Side-chain changes in a minibinder against a DsrE/DsrF-like protein

The target was a DsrE/DsrF-like family protein from Psittacicella, with this sequence: MKLFIFRHSALSFQIQENLLRLEVYIQSLIASGQEPKEKVLVFVENLALPLVINQNVLEFSHQVRLVALKFQELIRKYNIEMICCSRSLLEWGYATEWVVLPEDKIGVHDLFNSEKYNIEQIFV

Its site combined helices and loops. L47, P50, F60, W92 and Y94 offered nonpolar and aromatic surface, while H8, S9, Q14, E59, S61, Q63 and E91 offered polar partners.

The binder began as an 84-residue helical miniprotein: SEAVERFIKEHGLTPFDLVFMVLDRAEQLPDAVAAPYYEFLREFLRAMIRSSKSPRKRELLRRQLKQVSRLYREARRRAREEQQ

In each round, a variant was compared with the reference, the best design up to that point. All structures and binding effects described here were computed, and confirming them would take experiments.

Round 1 made the changes D24F+V68L, and the variant ranked far worse than the starting design. In the binder's second helix, D24 had hydrogen-bonded to target H8 and the backbone of S9, while V68 in the fourth helix had rested against target W92. The variant could not be placed reliably on the target. Phenylalanine cannot replace those hydrogen bonds, a plausible cause, although the larger leucine may also have contributed.

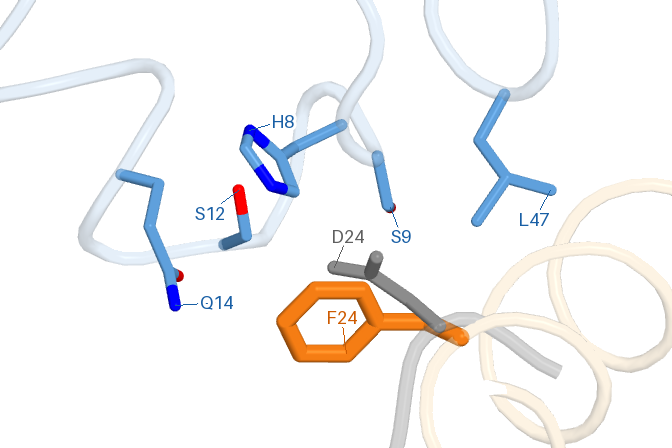
D24F is shown near target H8, S9 and L47, with the old side chain gray, the new one orange and target residues blue. Each close-up shows one of several predicted models, with close polar atoms joined by dashes; the description keeps to bonds found in a majority of the models.

In round 2, Q64E was predicted to improve binding. Like the glutamine, this fourth-helix glutamate lay against target W92 and hydrogen-bonded to Y94. Elsewhere, binder D17 and F20 gained contact with target F60, and binder F16 with target E59, while binder F20 and L60 lost contact with Y94. The benefit may have come from this resettling as much as from the charge. The variant became the reference.

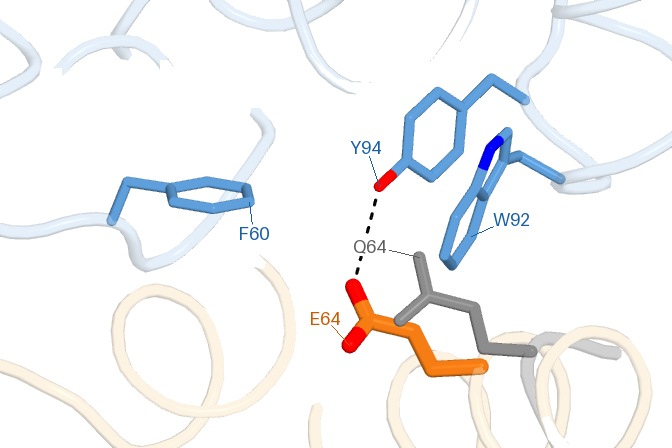
Q64E is shown with target F60, W92 and Y94.

F20H, in round 3, left the ranking about the same. In the second helix, phenylalanine had nestled against target L47, P50, F60 and W92. Histidine kept these neighbors and added a hydrogen bond to Y94, which perhaps offset the cost of putting a more polar ring in nonpolar surroundings. The reference kept F20.

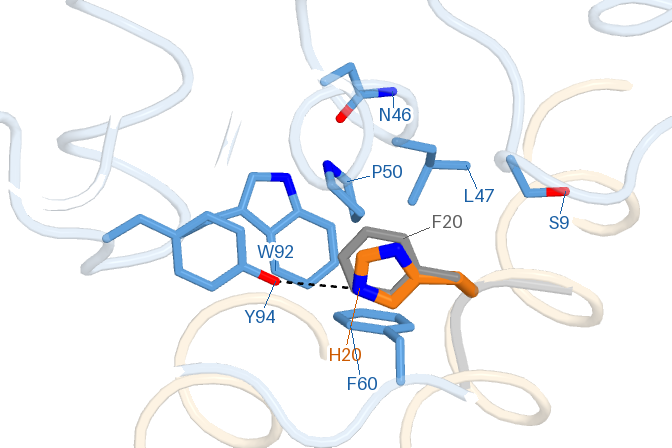
F20H is shown among target L47, P50, F60, W92 and Y94.

Round 4 introduced D17E, which was predicted to destabilize the complex greatly. The longer second-helix side chain kept the hydrogen bonds to target S61 and also reached V64. However, binder T14 lost its hold on target E59, and the backbone of binder H11 lost its bond to target Q63. The extra methylene may have displaced the neighboring loop at a cost in this particular sequence. The change was dropped.

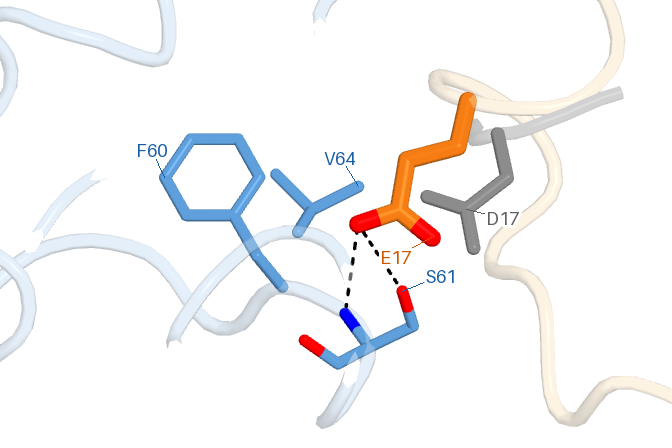
D17E is shown beside target F60, S61 and V64.

With L23V+Q67R, the round 5 variant ranked better. Valine preserved leucine's contacts from the second helix to target L47 and W92. In the fourth helix, arginine lay along target E91 and W92 as glutamine had, and added a salt bridge to E91. Binder F20 also regained target Y94. Charge pairing is an attractive explanation, but neither change was tested alone. Both entered the reference, joining E64.

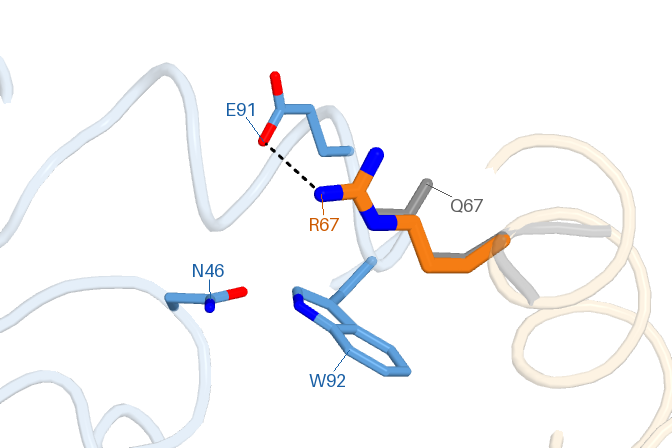
Q67R is shown with target N46, E91 and W92.

Round 6 tried D24I, and binding was predicted to be severely impaired. Aspartate's hydrogen bonds to target H8 and S9 were unavailable to isoleucine, and no dependable bound arrangement emerged. Together with round 1, this suggested that the spot needed a hydrogen-bond acceptor and was poorly suited to nonpolar bulk. D24 stayed.

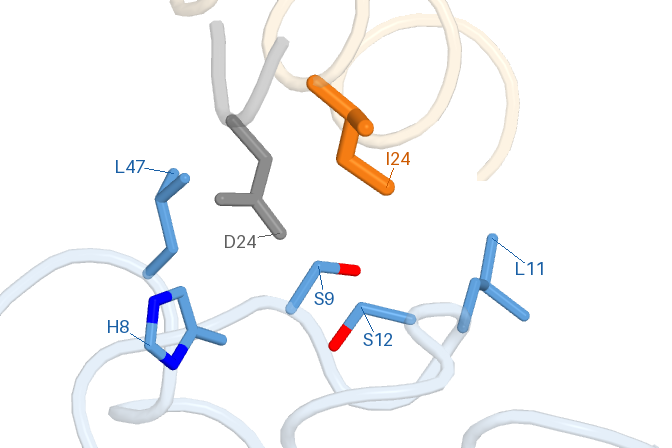
D24I is shown near target H8, S9, L11 and L47.

R63A ranked worse in round 7. From the fourth helix, arginine had hydrogen-bonded to the backbone of target G93 and leaned on W98, whereas alanine only grazed target W92. The methyl group probably lacked the reach and the donor groups to engage this part of the site, and R63 was retained.

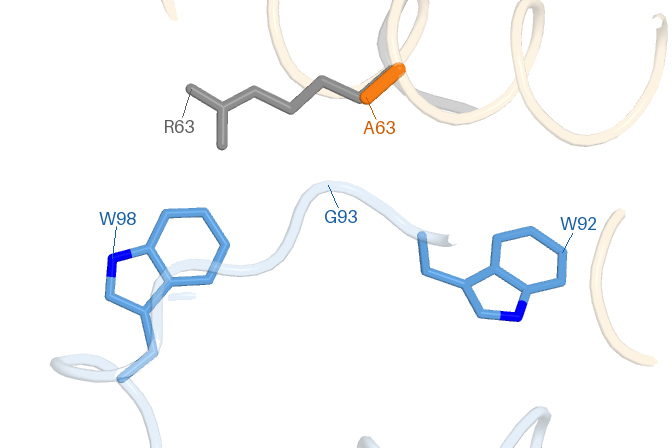
R63A is shown with target W92, G93 and W98.

Round 8 combined R56K+E64R and was predicted to destabilize the complex substantially. Binder R56 had touched target V57 and bonded to its backbone, while lysine merely brushed target W98. Arginine at 64 kept contact with target W92 and Y94 and even added a bond to the W92 backbone, but binder T14 and F16 lost target E59. The losses apparently outweighed that local gain, though neither change could be blamed alone. Both were discarded.

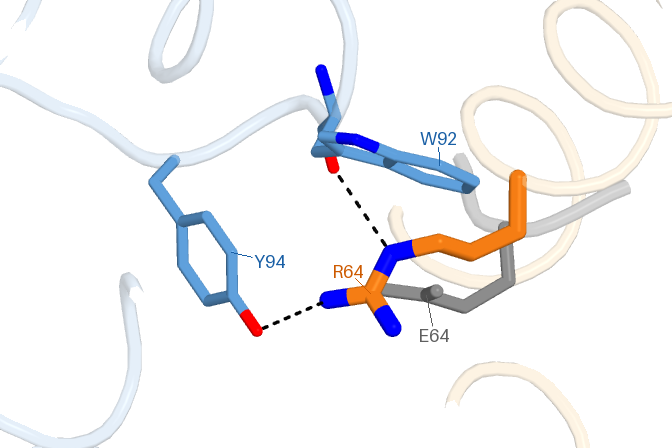
E64R is shown beside target W92 and Y94.

In round 9, F20M+L60Y ranked far worse. Binder F20 had sat among target L47, P50, F60, W92 and Y94, and binder L60, in the fourth helix, against target W98. The variant's placement was too uncertain to assign new contacts. Flexible methionine may have been a poor substitute for a flat ring, or tyrosine may have been too bulky. The reference stood.

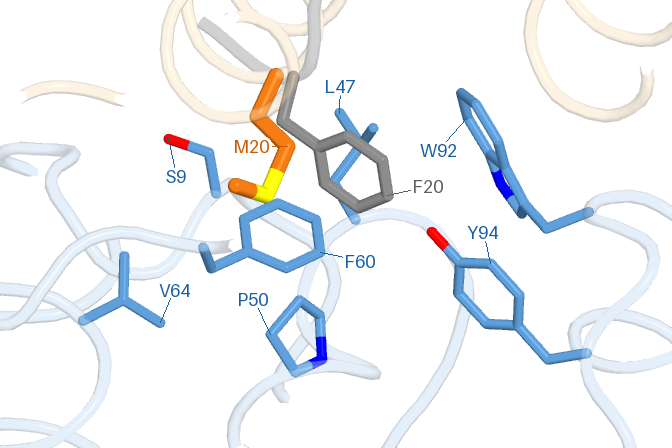
F20M is shown among target L47, P50, F60, W92 and Y94, with the variant laid onto the earlier design's pose.

Round 10 tested K57A, which was predicted to impair binding sharply. This fourth-helix lysine had rested against target E59, and without it the binder found no reliable position. Losing a positive charge near the glutamate could have mattered, but that modest contact did not fully explain so large an effect. K57 was kept.

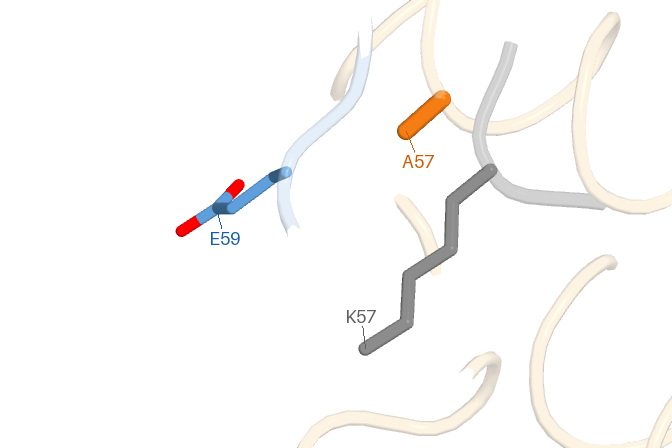
K57A is shown next to target E59.

F16I+R67H left predicted binding essentially unchanged in round 11. In the second helix, isoleucine kept phenylalanine's contact with target F60 and exchanged E59 for L58. Histidine remained against target E91 and W92, replacing the salt bridge with a hydrogen bond to the E91 backbone. These trades, along with gains and losses elsewhere, seemed to balance. Neither change was carried forward.

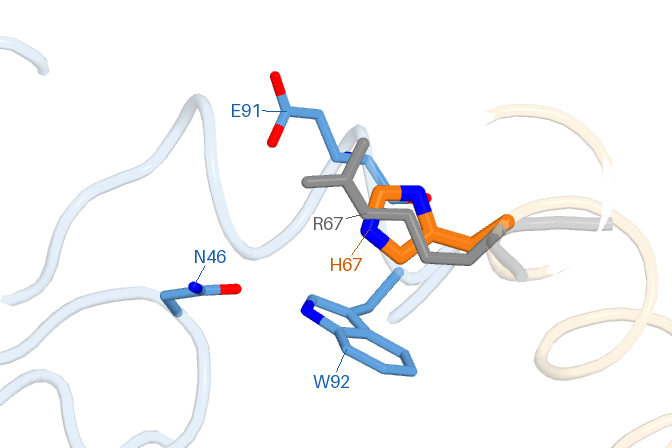
R67H is shown with target N46, E91 and W92.

The changes in round 12, F16L+V19E, were predicted to destabilize the complex severely. Binder F16 had covered target E59 and F60, and binder V19, a turn along the helix, had touched target W92. No trustworthy complex was obtained for the variant. Burying a carboxylate against tryptophan is a likely penalty, although the effect of leucine could not be separated from it. The pair was set aside.

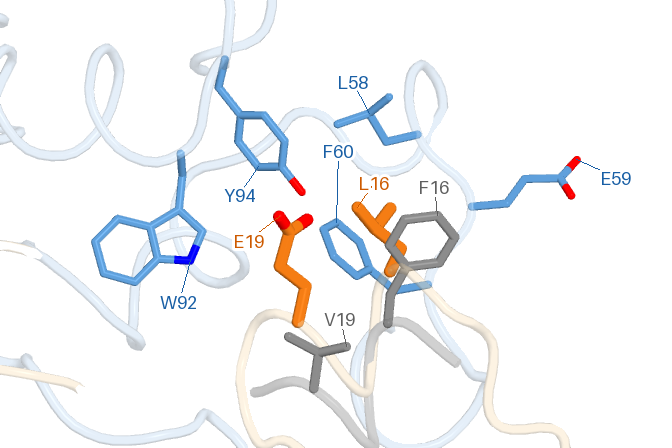
F16L+V19E is shown near target E59, F60 and W92.

Round 13 brought L13N+R70Q, which ranked far worse and was not adopted. Binder L13, in a loop, had only skimmed target L11, S61 and Q63, and asparagine still skimmed the latter two. Binder R70 had been in faint contact with target E91, while glutamine had no consistent partner. These small differences explained little. The effect may have been indirect, since binder H11, T14 and D17 lost contacts with target Q63, E59 and F60, respectively.

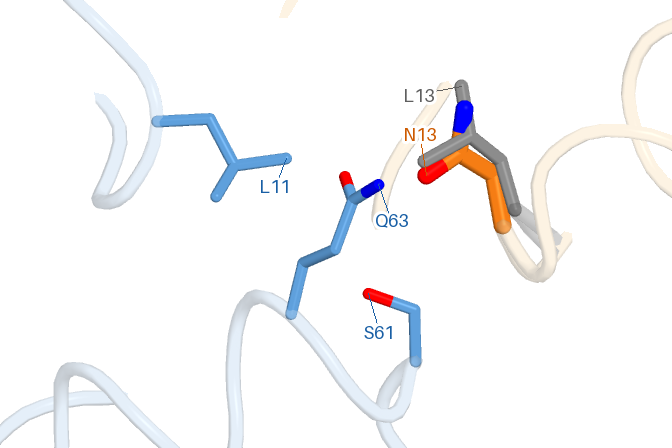
L13N is shown with target L11, S61 and Q63.

For Q28E+R56F in round 14, the prediction was greatly impaired binding. Binder Q28 had hydrogen-bonded to target Q14, and binder R56 to the backbone of target V57. Both replacements removed side-chain hydrogen-bond donors, and either might account for the variant's uncertain placement. The reference remained as it was.

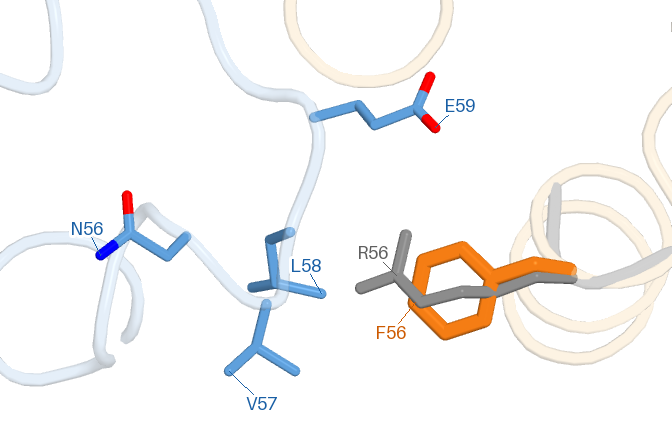
R56F is shown near target N56, V57, L58 and E59, with the variant superimposed on the earlier design's pose.

Round 15 paired H11N+E64Q and was predicted to stabilize the complex. In the first helix, asparagine kept histidine's backbone hydrogen bond to target Q63. Position 64 returned to glutamine, still against target W92 but now without the bond to Y94. The contacts did not explain the gain. Since the opposite change at 64 had helped in round 2, either N11 supplied the benefit or the preference at 64 had shifted with its surroundings. This variant became the reference.

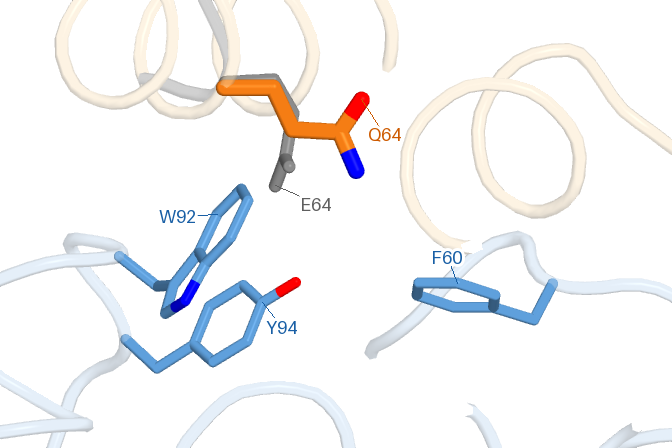
E64Q is shown with target F60, W92 and Y94.

In round 16, D17E+R67H ranked about level with the reference. Glutamate again kept the bonds to target S61 and reached V64, while histidine stayed against target E91 and W92 without a salt bridge. Binder T14 lost its bond to target E59, as in round 4, so that loss alone could not explain the earlier penalty. New contacts from binder L60 to target G93 and Y94, and from binder Q64 to the target W92 backbone, may have compensated. The pair was not kept.

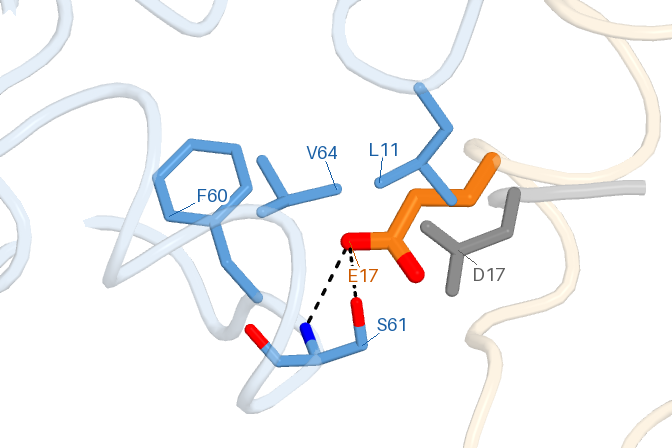
D17E is shown near target L11, F60, S61 and V64.

The best design overall was the one from round 15. It differed from the start by H11N+L23V+Q67R, ranked far better than the start, and had a confidently predicted interface.

Its sequence was: SEAVERFIKENGLTPFDLVFMVVDRAEQLPDAVAAPYYEFLREFLRAMIRSSKSPRKRELLRRQLKRVSRLYREARRRAREEQQ

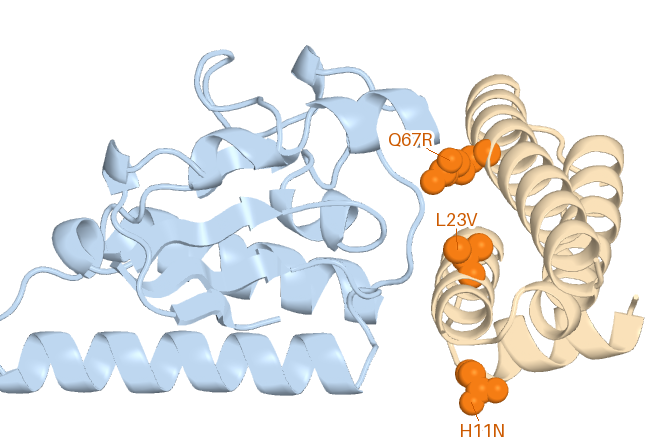
The whole final complex is shown with the target pale blue, the binder pale orange and the side chains that differ from the start as orange spheres.

Against this target, the predictions favored a binder whose second helix combined a nonpolar center with polar anchors. A ring at position 20, either phenylalanine or histidine, suited the surface around target L47, P50, F60 and W92, supported by nonpolar side chains at 16, 19 and 23. On one side, binder D24 bonded to target H8 and S9, with Q28 reaching target Q14. On the other, a carboxylate at 17 bonded to target S61. Aspartate was the safer choice there, because glutamate was tolerated in only one of two settings.

Along the fourth helix, the predictions favored long, positively charged side chains: K57 beside target E59, R63 at the backbone of target G93, and R67 paired with target E91, although histidine at 67 was tolerated in combination with other changes. Position 64 accommodated glutamine or glutamate against target W92. The clearest things to avoid were nonpolar bulk at 24 and shortening 57 or 63 to alanine. Evidence from paired changes also counseled caution about placing a charge at 19, removing the ring at 20, replacing R56 or disturbing the loop around L13 and T14.